# Nanobody substitutions at the surface of an EthD domain-containing protein

This site on an EthD domain-containing protein from Sphingomonadaceae places hydrophobic helix and strand residues beside glutamates and arginines. A binder must cover the nonpolar surface while accommodating charges of both signs. All structures are models, and every statement about binding is a prediction drawn from them, not a measurement.

Target: MTVTVITLLKRRQGMSPQDFRAYYEGNHRKIGEAVLSGYATRYVRRYLTPMDGIDEPFDFDVVMEIDFPDEPTRDACFAALGDPQTLAMIVEDEEKLFDRSRIRTFTVTESASVMAR

Starting nanobody: QVQLVETGGGLVQAGGSLRLSCAASGRTSSINYMAWFRQAPGTEREFVALINLRGGTKYADSVKGRFVISRDNDKNMAYLQMNSLKSEDTAIYYCGANLAYWDLGLDRPEYYQYWGQGTQVTVSS

A model of the two together, with the target as the first chain:
């Protein structure tokens, strides 16, 4: 039974989308992989592009997904992230690429349709 | 990294009001949640109220409607306005700060990385 956490992320002021993606994939991703290792089964960054080509101030840049095998594993992971040394390292790096005031994290209930073909 | 200092505690008669303040210093831009907890002698630290940096709030049922939490991000302050005080509200009140946005159940003290030293509130009947 997979459980999913979704996080909405906005790049910090003064950072281009290109520089943001380069930093996230070259630096912050590696921190994420290290701290999620042993807990998460999937760690995904989905970079968003407005379909109409118009940037809006309330747009997010990334929908991030973390999947876990069950709720106890998810809860253990996030408890481990709360270790003061670990948390300080994560927050310090988040400040380099994210507007932390815009970060929102959700648990997910999924309902899926079966599509033809 | 973050330091918190509570002020505003004291002795007050039942039915009275008191306003607590929590001043944050250090890396205050990193604080996502500020919260008040309280502890009476011989008990566990009990959740009172929390506020996120956008103004979203949560209250313990025992204080809902009587207490109001607020926050001034420019001054790095959180406030707890306590109205209609009861003897059961007597406790040491602690301000807590959480830098994380991923924690579940923020009404538990283990999710707060920084704490003040506390301020005593005593409600006489």
């Amino acid at each position: 039974m997979t459980v999913t956490v979704i996080t909405l992320l906005k790049r910090r002021q003064g950072m281009s989308p290109q520089d943001f993606r380069a930093y996230y994939e070259g630096n912050h991703r590696k921190i994420g992989e290290a701290v999620l290792s042993g807990y998460a089964t999937r760690y995904v960054r989905r970079y968003l592009t407005p379909m109409d080509g118009i940037d809006e101030p309330f747009d997010f840049d990334v929908v991030m997904e973390i999947d876990f095998p069950d709720e106890p594993t998810r809860d253990a992971c996030f408890a481990a992230l709360g270790d003061p040394q670990t948390l300080a390292m994560i927050v310090e790096d988040e400040e380099k690429l994210f507007d932390r005031s815009r970060i929102r994290t959700f648990t997910v209930t999924e309902s899926a349709s079966v599509m033809a073909r | 990294q973050v330091q918190l200092v509570e002020t505003g505690g004291g002795l007050v008669q039942a039915g009275g009001s008191l306003r607590l303040s929590c001043a944050a210093s250090g890396r205050t831009s990193s604080i996502n949640y500020m919260a008040w907890f309280r502890q009476a002698p011989g008990t566990e630290r009990e959740f009172v109220a929390l506020i996120n940096l956008r103004g979203g709030t949560k209250y313990a049922d025992s204080v809902k409607g009587r207490f109001v939490i607020s926050r001034d991000n420019d001054k790095n302050m959180a406030y707890l306005q306590m109205n209609s005080l009861k003897s059961e509200d007597t406790a040491i009140y602690y301000c807590g700060a959480n830098l994380a946005y991923w924690d579940l159940g923020l009404d538990r003290p283990e999710y707060y990385q920084y704490w003040g030293q506390g301020t005593q509130v005593t409600v006489s009947s």

Numbering is sequential along each chain rather than by an antibody scheme. Substitutions are in the binder, and each variant is compared with the baseline, the best design so far.

## Y101E and L104H

In CDR3, Tyr101 hydrogen-bonds to target Glu94 and packs against it and Ile103, while Leu104 grazes target Arg74, Asp75 and Thr107. Introduced together, Y101E and L104H give a lower predicted affinity. No reliable binding pose emerges. Replacing a ring with a carboxylate beside Glu94 plausibly costs packing and adds repulsion, although His104 may contribute.

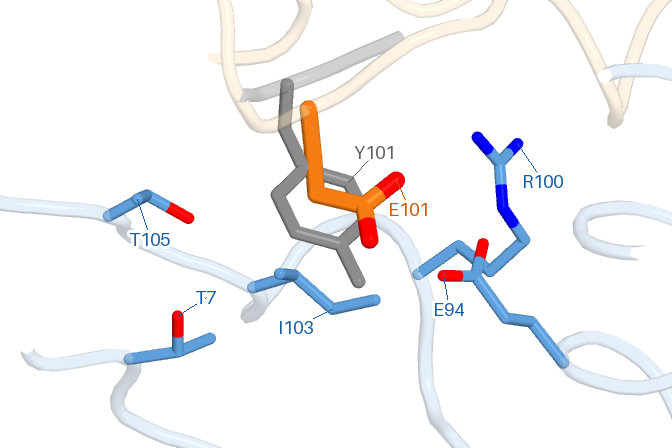
Y101E (old side chain gray, new orange) is shown with target Glu94, Arg100 and Ile103 (blue). Only one of the repeated predictions is pictured each time, with dashes for its possible hydrogen bonds; the text follows the consensus of the predictions, so the two can differ.

## L53I and Y101W

CDR2 Leu53 rests on target Ser101, and Tyr101 engages target Glu94 and Ile103. What L53I and Y101W do to predicted binding is strengthen it, and both enter the baseline. Ile53 keeps the same contact. Trp101 preserves tyrosine's interactions and also reaches target Thr7 and Thr105. The larger indole may cover the strands better, though neither substitution is tested alone.

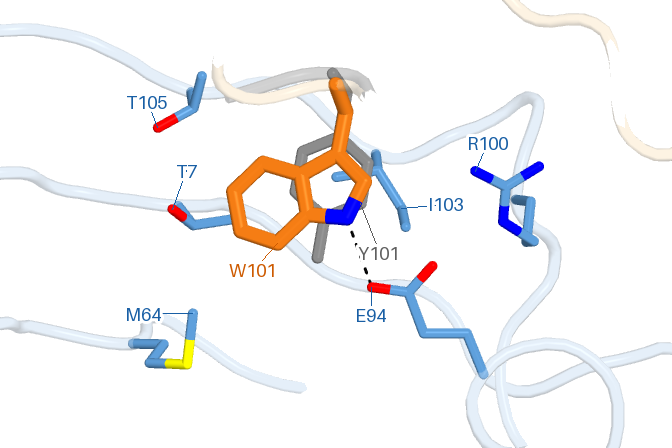
Y101W is shown with target Thr7, Glu94, Ile103 and Thr105.

## A100P and L104I

In CDR3, Ala100 lightly touches target Leu87, and Leu104 skims target Arg74 and Asp75. A100P with L104I appears to impair modelled binding. Pro100 packs on Leu87, and Ile104 stays peripheral. These contacts do not explain the loss, but proline may constrain the loop unfavorably.

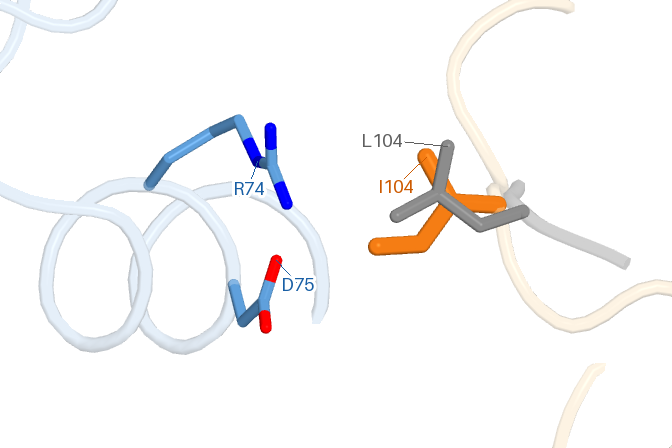
L104I is shown with target Arg74 and Asp75.

## S30P, L99F and L104I

CDR1 Ser30 hydrogen-bonds to target Glu95. Both it and CDR3 Leu99 form backbone hydrogen bonds with target Arg100, while Leu104 makes only glancing contact. The predicted verdict on S30P, L99F and L104I is roughly neutral, so the baseline stands. Pro30 loses both bonds, but binder Ser29 picks up Glu95, and Phe99 keeps its backbone bond while packing on target Val91. Gains and losses may cancel.

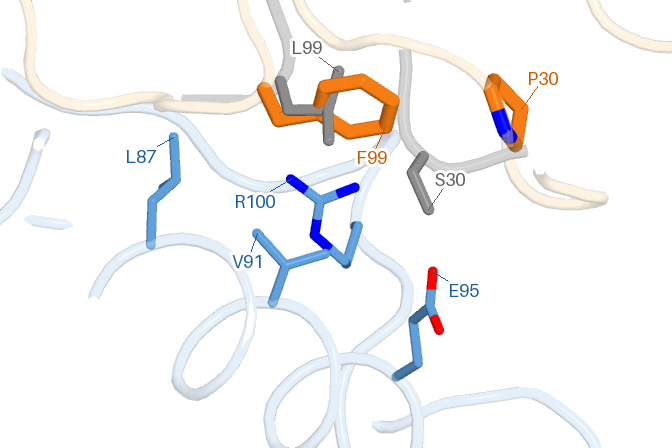
L99F and S30P are shown with target Leu87, Val91, Glu95 and Arg100.

## R27K and L99V

CDR1 Arg27 forms a salt bridge with target Glu95, and the Leu99 backbone bonds to target Arg100. If R27K and L99V are engineered in, the target is expected to find the binder a looser partner. Both interactions survive and Val99 packs on target Leu87, but binder Ser30 loses its bond to Glu95. The contacts identify no clear cause.

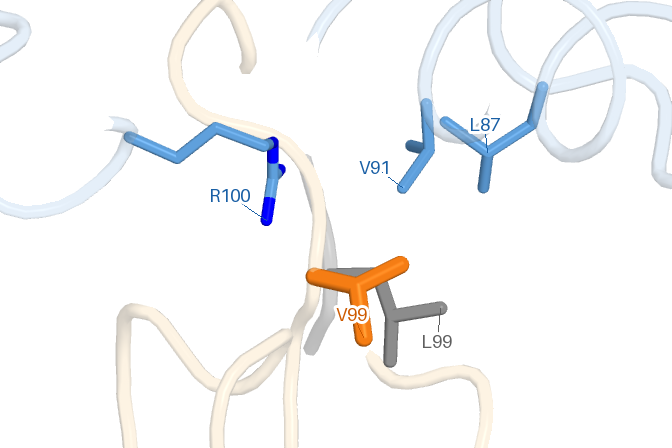
L99V is shown with target Leu87, Val91 and Arg100.

## G105F

CDR3 Gly105 has no persistent contact with the target. The G105F variant is predicted to keep about the baseline's affinity and is not adopted. Phe105 only brushes target Arg74 and Asp75, while binder Leu104 now packs on Arg74. This charged rim seems to offer a ring little to bury against.

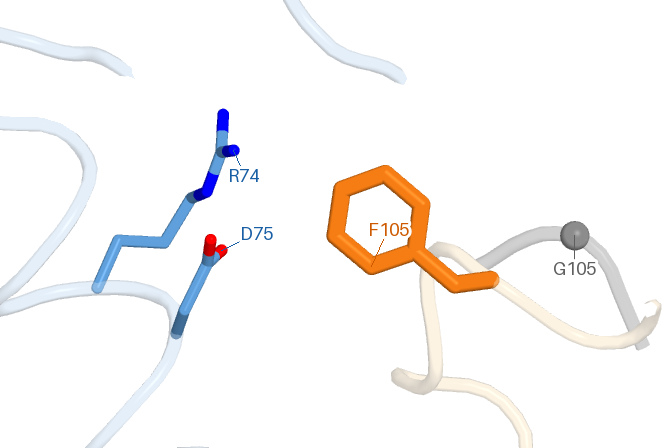
G105F is shown with target Arg74 and Asp75.

## L104I

Leu104 sits loosely beside target Arg74 and Asp75. Introduced alone, L104I gives an essentially conserved predicted affinity, leaving the baseline unchanged. Isoleucine makes the same faint contacts, which points to A100P as the likelier liability in their earlier pairing.

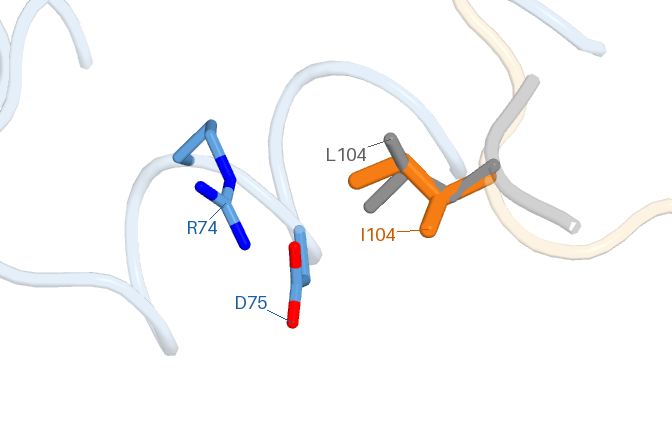
L104I is shown beside target Arg74 and Asp75.

## S29Y, W102V and Q113F

CDR1 Ser29 grazes target Glu95 and Arg100. In CDR3, Trp102 packs on target Phe78, Leu81, Leu87 and Ile90, and Gln113 on Leu87. The computed effect of S29Y, W102V and Q113F is to weaken binding. Tyr29 and Phe113 add packing, and binder Arg27 shifts its salt bridge from target Glu95 to Glu92. Val102, however, reaches only target Phe78 and Thr105, so an underfilled hydrophobic patch is a likely cause.

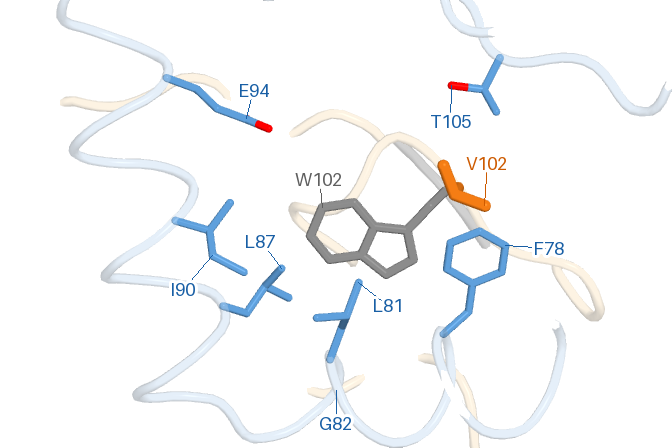
W102V is shown with target Phe78, Leu81, Leu87, Ile90 and Thr105.

## N32H

CDR1 Asn32 makes no lasting target contact. N32H appears to improve modelled binding and joins the baseline. His32 hydrogen-bonds to the backbone of target Arg100 and packs on Arg100 and Ile103. Binder Ser30 and Leu99 gain packing, while Ser30 and Arg54 each lose a hydrogen bond. The imidazole probably helps by supplying both a polar anchor and a flat packing surface.

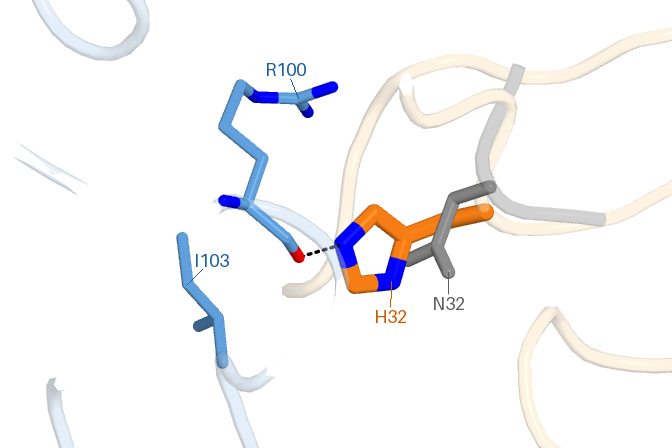
N32H is shown with target Arg100 and Ile103.

## S30T, N98S and Y111F

Ser30 packs on target Arg100 and shares a backbone hydrogen bond with it, whereas CDR3 Asn98 and Tyr111 lack steady contacts. S30T, N98S and Y111F are together predicted to stabilize binding, and all are retained. Thr30 extends its packing to target Ser101, and binder Ser29 bonds to Arg100, although the Arg27 salt bridge and the His32 contact with target Ile103 lapse. Threonine's methyl group may help, but Ser98 and Phe111, still without contacts, could act indirectly.

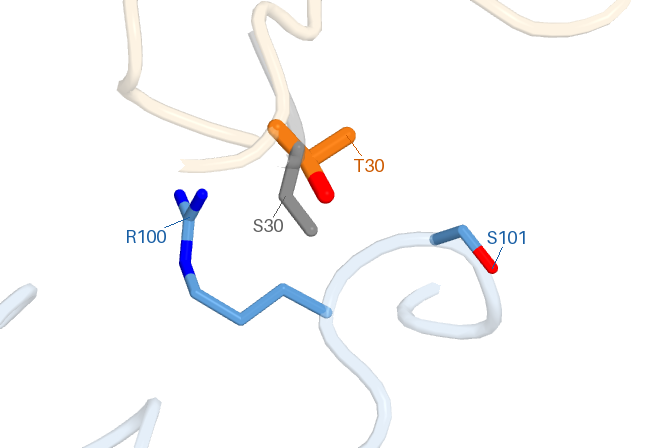
S30T is shown with target Arg100 and Ser101.

## W102P and L104I

Trp102 covers target Phe78, Leu81 and Leu87, and Leu104 now packs on target Asp75, Phe78 and Ala79. With W102P and L104I, the target is expected to find the binder a far looser partner. Each new residue packs only on Phe78, and CDR1 contacts rearrange. Since L104I was neutral on an earlier baseline, losing the indole, perhaps with backbone strain from proline, probably dominates.

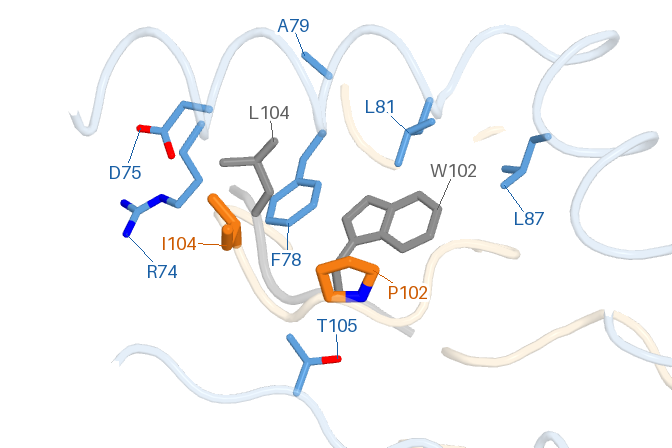
W102P and L104I are shown with target Asp75, Phe78, Ala79, Leu81 and Leu87.

## I53T and R54Q

In CDR2, Ile53 packs on target Ser101, and Arg54 lies against target Arg104 despite their like charges. The I53T and R54Q variant is predicted to lose affinity. Both new residues hydrogen-bond to the Ser101 backbone, but the Arg104 contact disappears, as does Thr30's packing on target Arg100 and Ser101. The lost packing may outweigh the new bonds and the relief from repulsion.

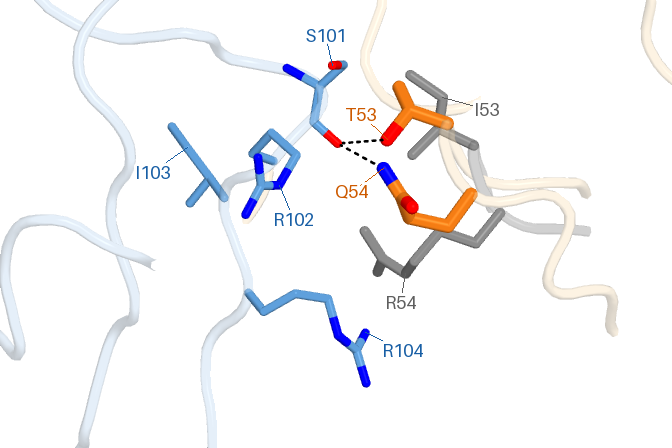
R54Q and I53T are shown with target Ser101, Arg102, Ile103 and Arg104.

## R27Y and L104A

Arg27 no longer contacts the target steadily, while Leu104 packs on target Asp75, Phe78 and Ala79. Introduced together, R27Y and L104A give an improved predicted affinity and are carried forward. Tyr27 makes no steady contact either, and Ala104 retains only Phe78. The contacts leave this gain unexplained.

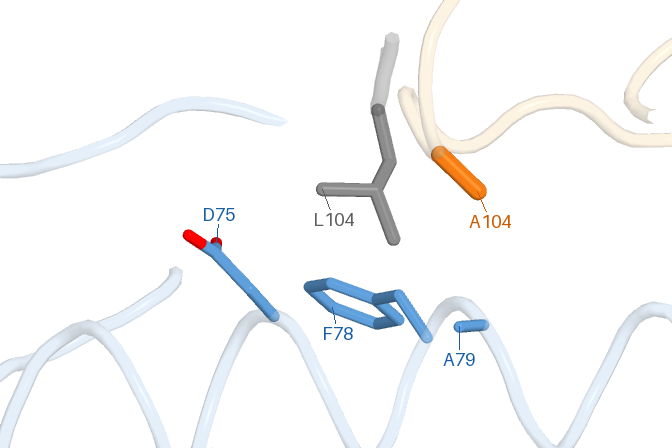
L104A is shown with target Asp75, Phe78 and Ala79.

## S29V and R54S

Ser29 now hydrogen-bonds to target Glu95 and Arg100, and Arg54 packs on target Arg104. What S29V and R54S do to modelled binding is weaken it. Val29, lacking a hydroxyl, merely brushes target Val91 and Glu95, and Ser54 makes no stable contact. Either loss could be responsible.

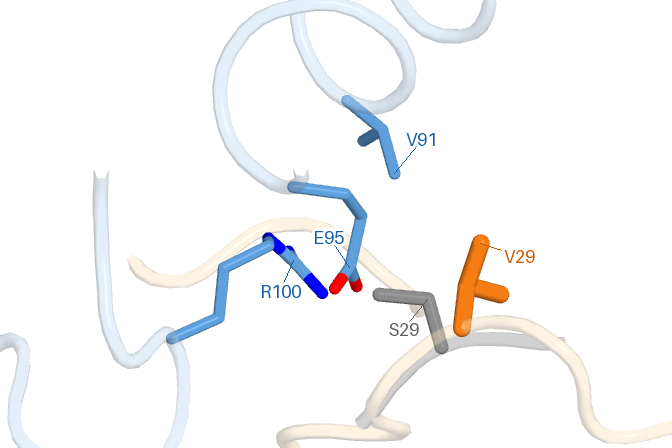
S29V is shown with target Val91, Glu95 and Arg100.

## S29G and R54L

Ser29 bridges target Glu95 and Arg100, while Arg54 rests on target Arg104. S29G with R54L appears to impair predicted binding severely. Gly29 and Leu54 retain only faint contacts, and binder Ala104 leaves target Phe78. Binder Tyr27 takes up bonds to Glu95 and Arg100, apparently without compensating. Glycine may also loosen CDR1.

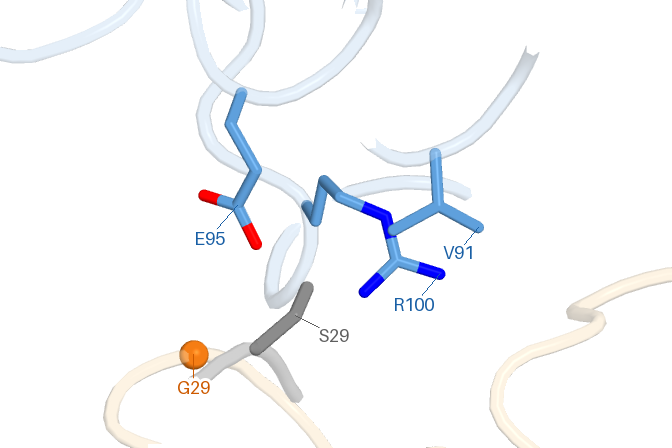
S29G is shown with target Val91, Glu95 and Arg100.

## The resulting design

The best design carries R27Y, S30T, N32H, L53I, N98S, Y101W, L104A and Y111F. It is predicted to bind far better than the starting nanobody, with a confidently modelled interface.

Final nanobody: QVQLVETGGGLVQAGGSLRLSCAASGYTSTIHYMAWFRQAPGTEREFVALINIRGGTKYADSVKGRFVISRDNDKNMAYLQMNSLKSEDTAIYYCGASLAWWDAGLDRPEFYQYWGQGTQVTVSS

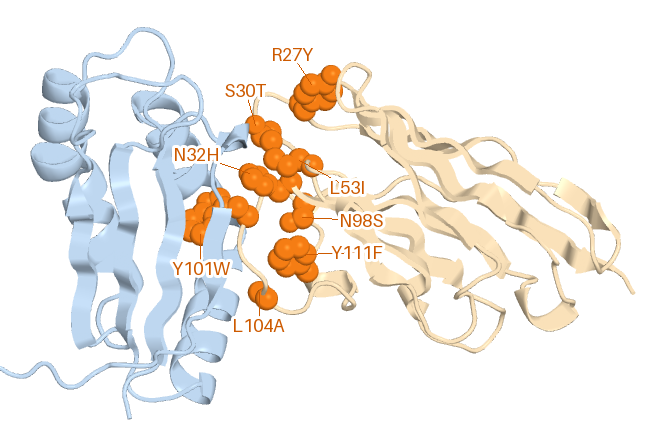
The final complex shows the target in pale blue, the binder in pale orange and the side chains that differ from the start as orange spheres.

## What the target asks of a binder

The predictions favor two large aromatics in CDR3. Trp101 covers target Thr7, Ile103 and Thr105 while bonding to Glu94, and Trp102 occupies the patch formed by target Phe78, Leu81 and Leu87. Binder Leu99 and Gln113 add packing on target Val91 and Leu87, respectively.

Around target Glu95, Arg100 and Ser101, the models prefer compact hydrogen-bonding residues: Ser29, Thr30 and His32. In CDR2 they favor nonpolar Ile53 and the long Arg54 side chain, despite the neighboring positive charge. Added bulk at binder position 105 brings no clear benefit, and alanine suffices at 104.

The predictions disfavor an acid at binder position 101, small residues at 102, proline at 100, and replacement of Ser29 or Arg54. Each of these warnings rests on combined substitutions, so the individual contributions remain inferences.